# Design review of a minibinder against a Corynebacterium RapZ C-terminal domain-containing protein

The starting design was a 92-residue minibinder that laid two helices and its N-terminal loop against a largely helical face of the target, a RapZ C-terminal domain-containing protein from Corynebacterium. All structures and outcomes here were computed rather than measured, with each effect judged by comparing predicted interfaces.

Target sequence: MIELISCGHTVQDPPPADLVINCLNIPDPSPVVLDTPGTDPRVGEIIIEANPLVEDFLQSAYLTTRLMSQLRDDVRVVFVCSAGFHRSVFAAEYVAAIFRQDCRDVAVVHRDLPEGA

Starting binder sequence: MDPFSEADVRRLVGELMRMLRELLAAAEAGDREAERRFDRAMEFSEGSMDLVQEYFADQLDEGDFGDWLAENEAEMARLKARHDRVRRRRRR

Backbone model:
Amino acid sequence: MIELISCGHTVQDPPPADLVINCLNIPDPSPVVLDTPGTDPRVGEIIIEANPLVEDFLQSAYLTTRLMSQLRDDVRVVFVCSAGFHRSVFAAEYVAAIFRQDCRDVAVVHRDLPEGA
Amino acid sequence: MDPFSEADVRRLVGELMRMLRELLAAAEAGDREAERRFDRAMEFSEGSMDLVQEYFADQLDEGDFGDWLAENEAEMARLKARHDRVRRRRRR
């Protein structure tokens, strides 16, 4: 139904998608949190503090994804940053959390995170 | 799945416009990264609006919603024109 994939374009080309969310527009937290993956709440806190417009951006990504899901049976959304460890991971989890608050199942795949992250 | 509503459109457009206006203001003040971010944000916003137009095609000629949507599309075009002027002034 809805699949949310995070990836890093420097690791491997992003997979084909119905919607691409360019997370290179999001502040890079890596100077502060090198070893902490984007699934950790501290990463999102740093990103949002650096630029509060990130929340507007991700809300718009959620709404656009939801709208596309009303027009198509299956929707793949790819969130892209450089390494696929911080920004795109945070963004995918943020959007997934909004869908889950509405009791909607979404699949989340963090393509470039280590196992168990 | 709940149908996408006029209220959802108003929320989406509001978030897009806030983002575009703030990025444009920064670009006009000399921030070159904001200038590039505006390009990406505008591309995304145009795609989102295309989906809105597709989903609400039967409702765009009706009442205040269609007028409001058209007004916001015109505002997006004005923001894009302002950004083009910023880009032209900074060619070097």
């Amino acid at each position: 139904m809805i699949e949310l994939i995070s990836c890093g374009h420097t690791v491997q080309d992003p997979p084909p998608a119905d919607l691409v969310i360019n997370c290179l527009n999001i502040p890079d937290p890596s100077p502060v949190v090198l070893d902490t993956p984007g699934t950790d709440p501290r990463v999102g806190e740093i990103i949002i503090e650096a630029n509060p417009l990130v929340e507007d951006f991700l809300q718009s990504a959620y709404l656009t994804t939801r709208l596309m899901s009303q027009l198509r049976d299956d929707v793949r959304v790819v969130f892209v940053c450089s390494a696929g460890f911080h920004r795109s991971v945070f963004a995918a989890e943020y959007v997934a959390a909004i869908f889950r608050q509405d009791c909607r199942d979404v699949a989340v795949v963090h393509r470039d995170l280590p196992e168990g992250a | 799945m709940d149908p996408f509503s006029e209220a959802d459109v108003r929320r989406l457009v509001g978030e897009l416009m806030r983002m575009l206006r703030e990025l444009l203001a920064a670009a006009e003040a000399g921030d070159r990264e904001a200038e590039r971010r505006f390009d990406r944000a505008m591309e995304f916003s145009e795609g989102s609006m295309d989906l809105v137009q597709e989903y609400f095609a039967d409702q765009l000629d009706e009442g205040d919603f269609g007028d409001w949507l058209a007004e916001n599309e015109a505002e997006m075009a004005r923001l894009k024109a302002r950004h083009d002027r910023v880009r032209r002034r900074r060619r070097r």

In the binder's loop, M1 and D2 reached target Q70, and F4 rested on target L63, R66 and L67. The first helix followed the target surface from L63 back to L53, making contact through binder R11, L12, E15, L16, M19 and E22. It also formed salt bridges from binder D8 to target R66 and from binder R18 to target D56.

On the second helix, binder R37 and R40 met target N25, F44 sat against target I21, S60 and T64, and S48 hydrogen-bonded to that same threonine. Binder L51, V52, E54 and Y55 covered a hydrophobic patch made of target L67, M68 and L71. A script chose the substitutions, all in the binder, and each mutant was built from and compared with the best design so far, called the incumbent.

1. According to the model, F4S+E15Y likely had little net effect on binding. Serine gave up the hold that binder F4 had on target L63, R66 and L67. Tyrosine at position 15 stayed against target D56 and Q59 and reached L63, but lacked the glutamate's hydrogen bond to the target S60 backbone. A hydrogen bond to target Q70 now came from binder S5 instead of D2. Gains may have offset losses, and neither substitution was kept.

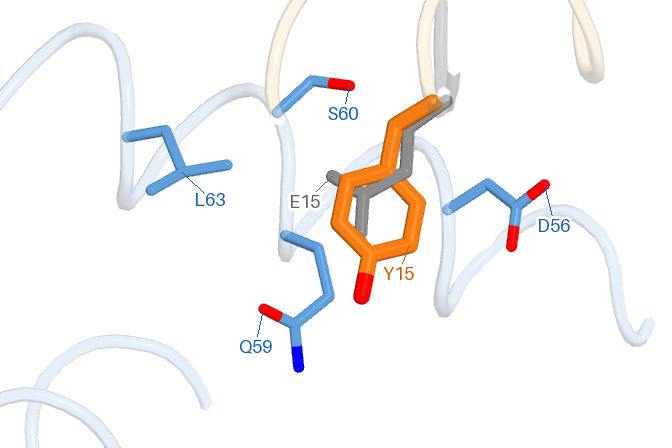
Binder substitution E15Y is shown with the old side chain in gray, the new one in orange, and target D56, Q59, S60 and L63 in blue. The close-ups each come from a single predicted structure, whose polar contacts are dashed; the discussion ignores those that don't recur across predictions.

2. Against the incumbent, R11E+L12I lost heavily on predicted binding. Both original residues had leaned on target L63, with L12 also touching target S60, but the mutant could not be placed reliably. Reversing a charge near the binder's acidic D8 and E15 may have been unfavorable, as may branching the side chain closer to the backbone at position 12. The two effects could not be separated, and the starting design stayed.

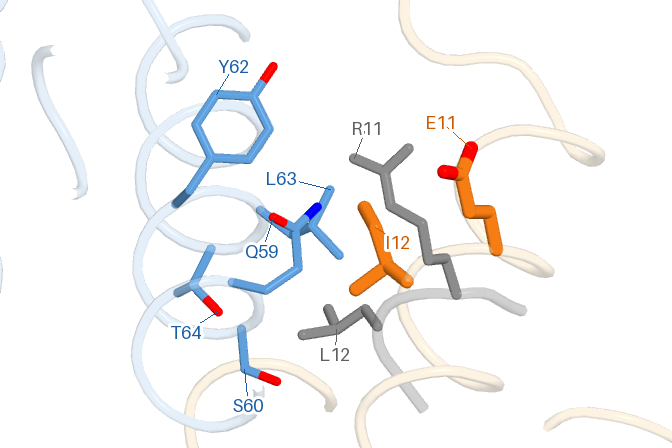
Binder substitutions R11E+L12I are shown with target Q59, S60, Y62, L63 and T64.

3. The binder carrying R40L fell far short of the incumbent in modelled binding. Arginine had both lain against target N25 and hydrogen-bonded to it, whereas leucine only grazed target N22. A new contact between binder F44 and target A61 did not make up the difference. Losing coverage of the surface around target N25 was a plausible cause, and the mutant was dropped.

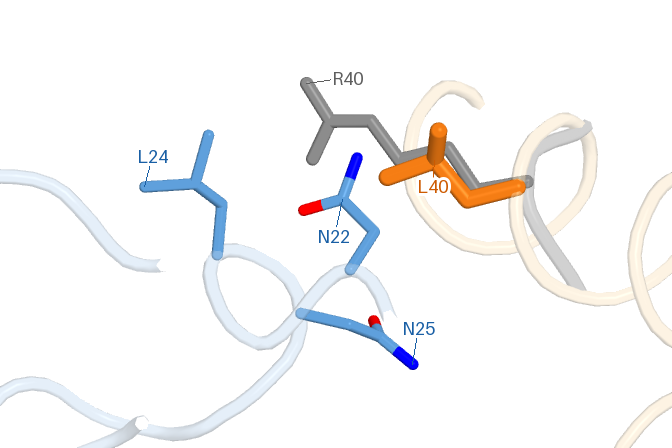
Binder substitution R40L is shown beside target N22, L24 and N25.

4. The prediction for F44L was that binding deteriorated sharply. The phenylalanine had spanned target I21, on a strand, and S60 and T64, on a helix. With leucine, the model found no dependable arrangement of the two proteins. Leucine is hydrophobic but smaller and has no flat ring, which suggested that this site depended on size and shape as well as nonpolar character. F44 was retained.

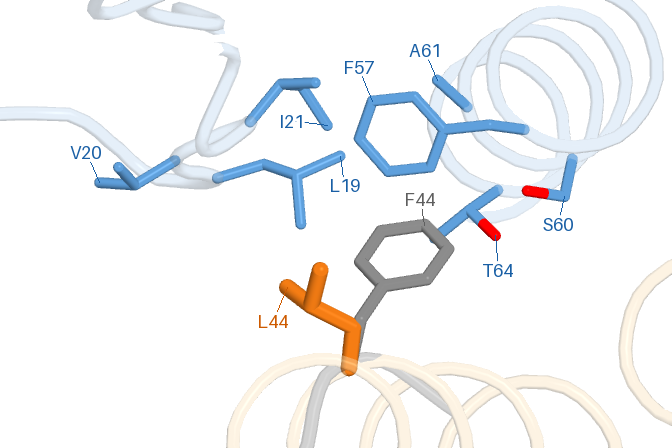
Binder substitution F44L, laid onto the earlier design's pose, is shown among target L19, I21, F57, S60, A61 and T64.

5. Computational assessment placed F44M far below the incumbent. Again the binding position was uncertain, so no new contacts could be compared with those of the ring on target I21, S60 and T64. Methionine is flexible and can adapt to many hydrophobic sites, so its poor showing strengthened the inference that a broad, rigid side chain suited this one. The incumbent was unchanged.

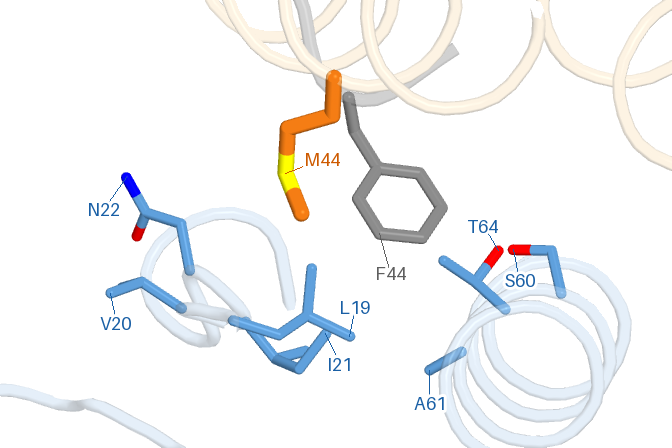
Binder substitution F44M, laid onto the earlier design's pose, is shown among target L19, I21, N22, S60, A61 and T64.

6. In this model, F4S appeared to leave the binder much worse at binding the target. It removed the ring that had covered target L63, R66 and L67, and no trustworthy complex emerged. The same substitution had been tolerated alongside E15Y in mutant 1, so the tyrosine apparently compensated, perhaps by covering target L63 from another direction. Binder F4 was kept.

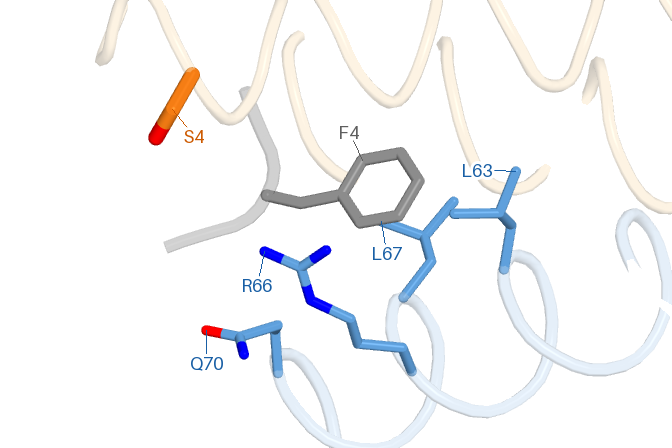
Binder substitution F4S, overlaid on the earlier design's pose, is shown with target L63, R66, L67 and Q70.

7. From what the model indicated, L16F+Y55F likely weakened binding a great deal. Binder L16 had touched target S60, and Y55 had lain on target L67 and L71, but the mutant's placement was too doubtful to assign contacts. A larger residue at position 16 could have crowded the interface, or the tyrosine's hydroxyl could have mattered in this setting. Neither substitution was tested alone, and both were discarded.

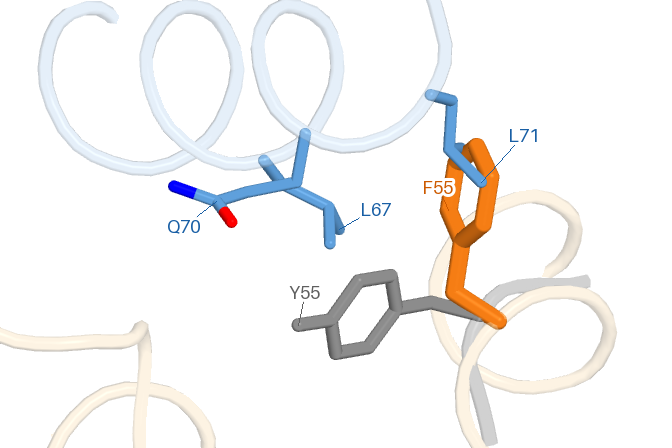
Binder substitution Y55F, overlaid on the earlier design's pose, is shown with target L67, Q70 and L71.

8. Set against the incumbent, F4M+F44A was predicted to lose by a wide margin. The pair removed one aromatic ring from target L63, R66 and L67 and another from target I21, S60 and T64, and the model could not settle the binder on the target. This agreed with the earlier single substitutions at both positions, although the loss could not be divided between them. The pair was not kept.

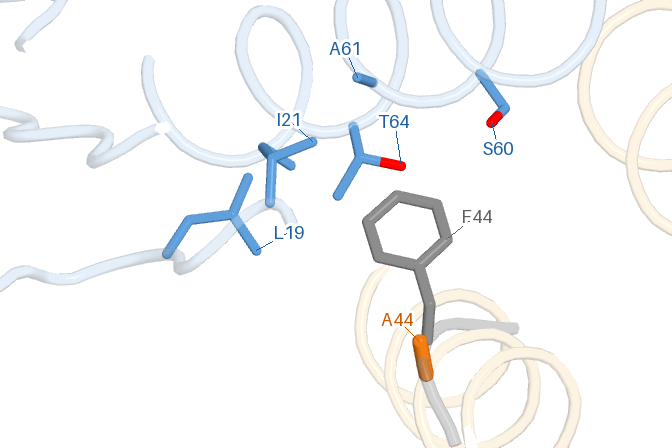
Binder substitution F44A, laid onto the earlier design's pose, is shown with target L19, I21, S60, A61 and T64.

9. With D8Q, the binder greatly underperformed the incumbent in computed binding. Aspartate had formed a salt bridge with target R66, and the glutamine mutant had no reliable position on the target. Glutamine can hydrogen-bond but is neutral and longer, so the charge pair may have helped fix the start of the first helix in place. The starting design remained the incumbent.

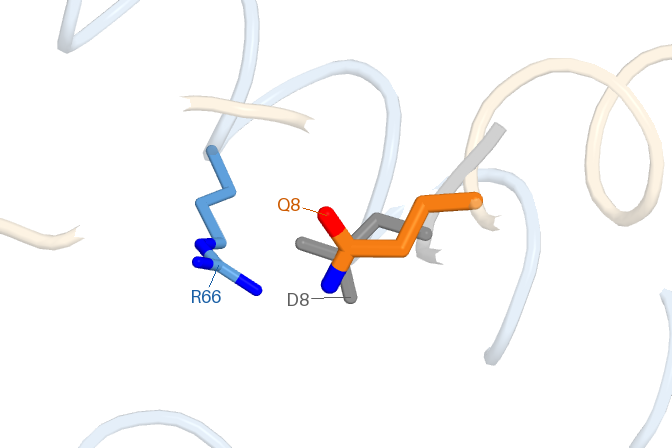
Binder substitution D8Q is shown beside target R66.

10. For M19I, the takeaway was that predicted binding improved. Methionine had contacted target F57, and isoleucine kept that contact while adding target D56. On the other helix, binder R37 gained a backbone hydrogen bond with target N25. A compact, branched hydrophobic residue may have fitted more snugly here, with less flexibility to lose on binding. This mutant became the incumbent.

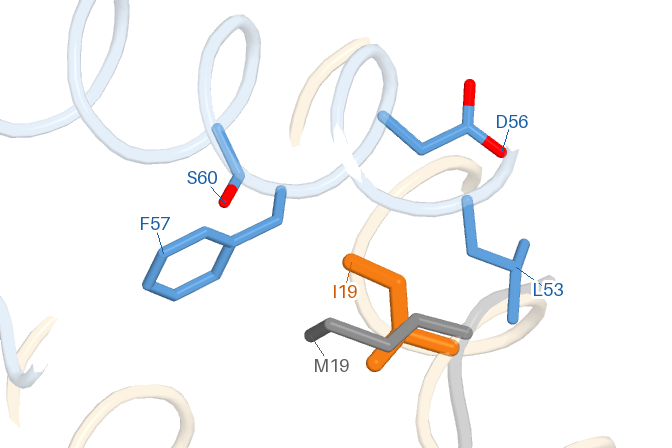
Binder substitution M19I is shown with target L53, D56, F57 and S60.

11. The calculations ranked R18H+Y55A above the incumbent. Histidine replaced the salt bridge to target D56 with a hydrogen bond and close packing. Alanine still touched target L71, but gave up the tyrosine's contact with target L67 and the hydrogen bond it had made to Q70 in the incumbent. Elsewhere, binder M1 reached target D102, while binder E15 lost its hydrogen bond to the target S60 backbone and came near the like-charged D56. These mixed changes did not readily explain the gain, and neither substitution could be credited alone. Both were carried forward with M19I.

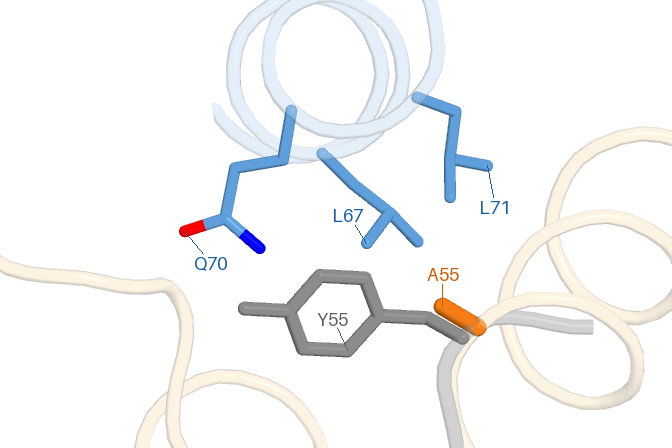
Binder substitution Y55A is shown with target L67, Q70 and L71.

12. As modelled, I19E appeared to make the binder far worse at binding. In the incumbent, isoleucine touched target L53, D56 and F57, of which glutamate kept only F57. Binder E15 also lost its packing against target D56. A negative charge was probably ill suited to a site made of hydrophobic side chains and an aspartate. I19 stayed.

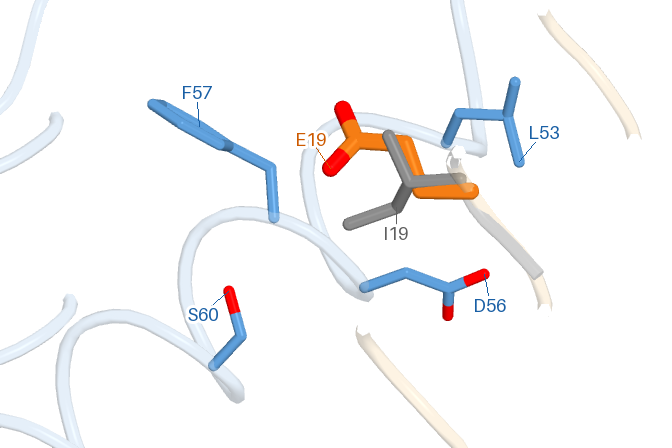
Binder substitution I19E is shown with target L53, D56, F57 and S60.

13. The model suggested that E22T made little difference to binding. Threonine rested against target L53, as glutamate had, and no other contact changed. The position seemed to supply modest packing that needed neither a negative charge nor a long side chain. The incumbent kept E22.

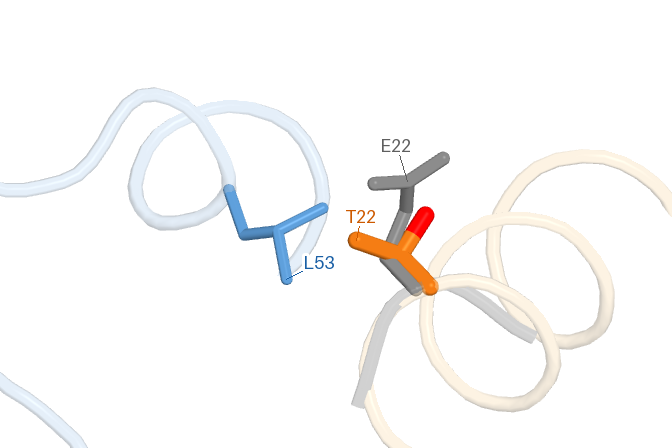
Binder substitution E22T is shown beside target L53.

14. Against the incumbent, R40I roughly tied on predicted binding. Isoleucine lost the arginine's hydrogen bond to target N25, but stayed in contact with N22 and N25 and added L24. Binder F44 reached target F57 and binder L51 reached target L71, while binder R37 lost its backbone hydrogen bond to target N25. The arginine's polar bond thus seemed replaceable when packing was maintained. R40L had been tested on an earlier design, so the contrast might reflect the background as well as side-chain shape. R40 was retained.

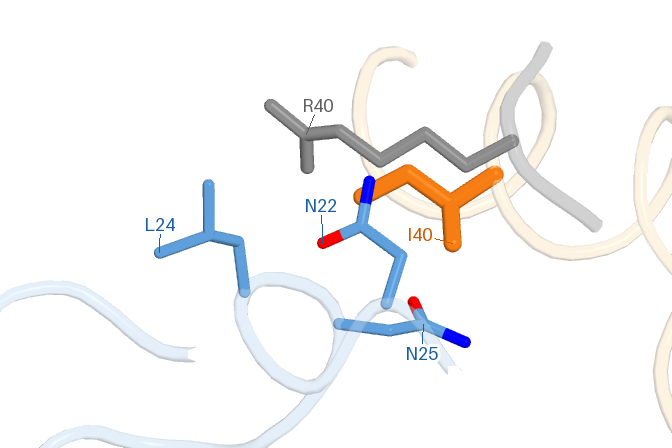
Binder substitution R40I is shown beside target N22, L24 and N25.

15. The binder bearing R11I about matched the incumbent in expected binding. Isoleucine preserved the contact with target L63, while binder H18 gained target L53 and binder M1 lost target F99. Arginine had probably contributed through the nonpolar part of its side chain, so loss of positive charge alone was an unlikely explanation for mutant 2. The substitution was not adopted.

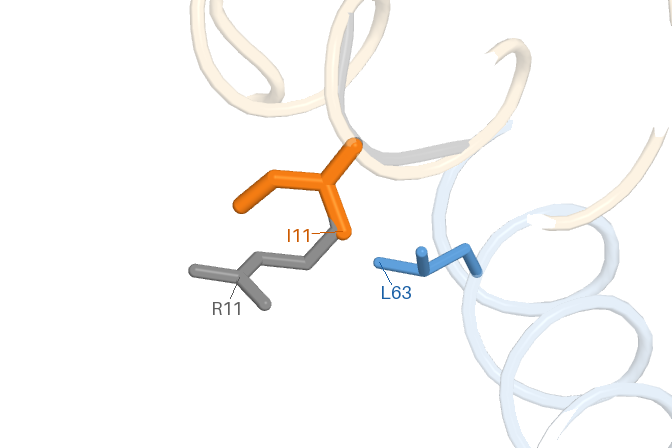
Binder substitution R11I is shown beside target L63.

16. The computed verdict on L51F was that binding deteriorated severely. Phenylalanine kept the leucine's contacts with target L67 and M68 and added T64, so the contacts alone did not account for the drop. The larger ring may have fitted awkwardly near target T64, which binder F44 and S48 also approached. L51 stayed.

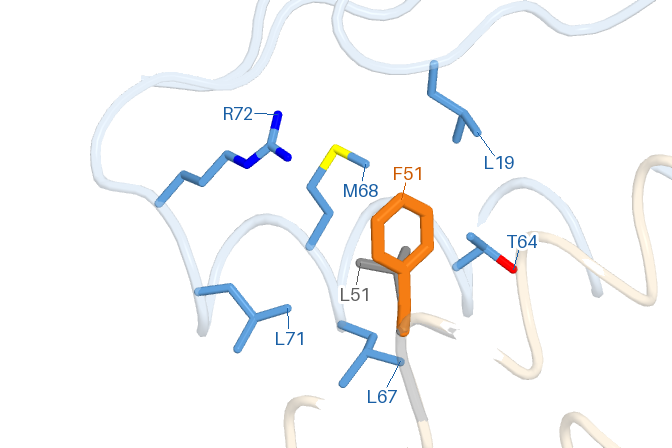
Binder substitution L51F is shown among target L19, T64, L67, M68, L71 and R72.

17. Modelling put E15L above the incumbent. Glutamate had lain against target D56 and Q59, with its negative charge close to that of the aspartate. Leucine kept both contacts, added target S60 and removed the like-charge pairing. Relief of repulsion together with fuller packing was the likely reason for the gain, and E15L was carried forward.

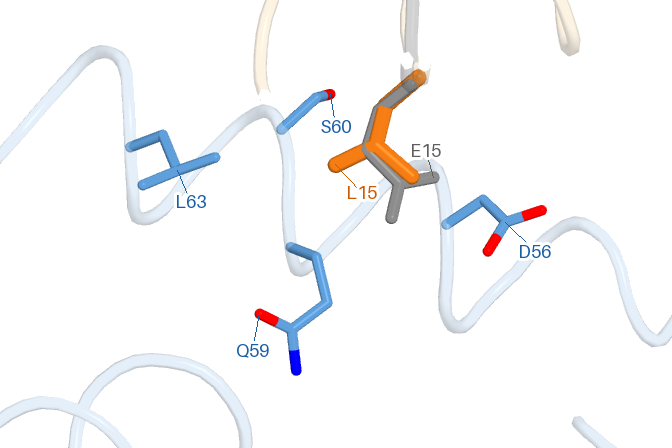
Binder substitution E15L is shown with target D56, Q59, S60 and L63.

The best design overall was E15L+R18H+M19I+Y55A. Its predicted binding was far better than that of the starting design, and its interface was modelled with confidence.

Final binder sequence: MDPFSEADVRRLVGLLMHILRELLAAAEAGDREAERRFDRAMEFSEGSMDLVQEAFADQLDEGDFGDWLAENEAEMARLKARHDRVRRRRRR

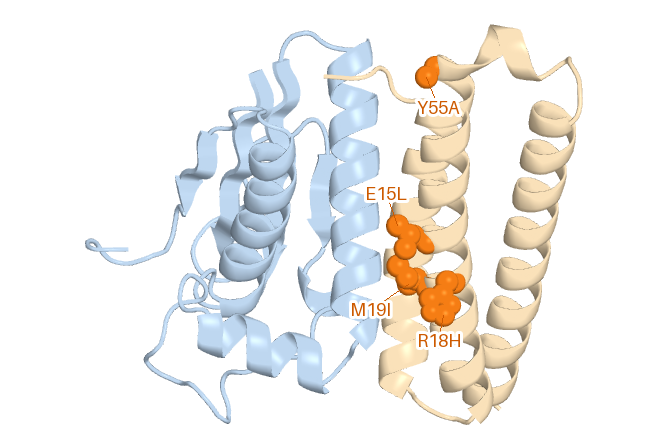
The whole final complex is shown with the target in pale blue, the binder in pale orange, and the side chains that differ from the start as orange spheres.

For this target, the predictions favored closely fitted hydrophobic residues along the helical surface from target L53 to L71. Binder position 44 preferred phenylalanine against target I21, S60 and T64, and position 51 preferred leucine to an aromatic ring against target L67 and M68. Binder F4 mattered over target L63, R66 and L67, its loss being tolerated only alongside E15Y. Near target D56 and F57, the favored binder residues were leucine at 15 and isoleucine at 19. The charge pair with the best support joined binder D8 to target R66.

The predictions allowed more freedom at binder positions 11, 22 and 40, where uncharged replacements that kept contact with target L63, L53 and N25, respectively, were tolerated. Binder H18 and A55 were supported only as a pair, and H18 made no steady target contact in the final model. The predictions argued against acidic residues at binder positions 15 and 19, smaller side chains at 44, extra bulk at 51 and loss of the charge at 8, as well as the pairs R11E+L12I and L16F+Y55F.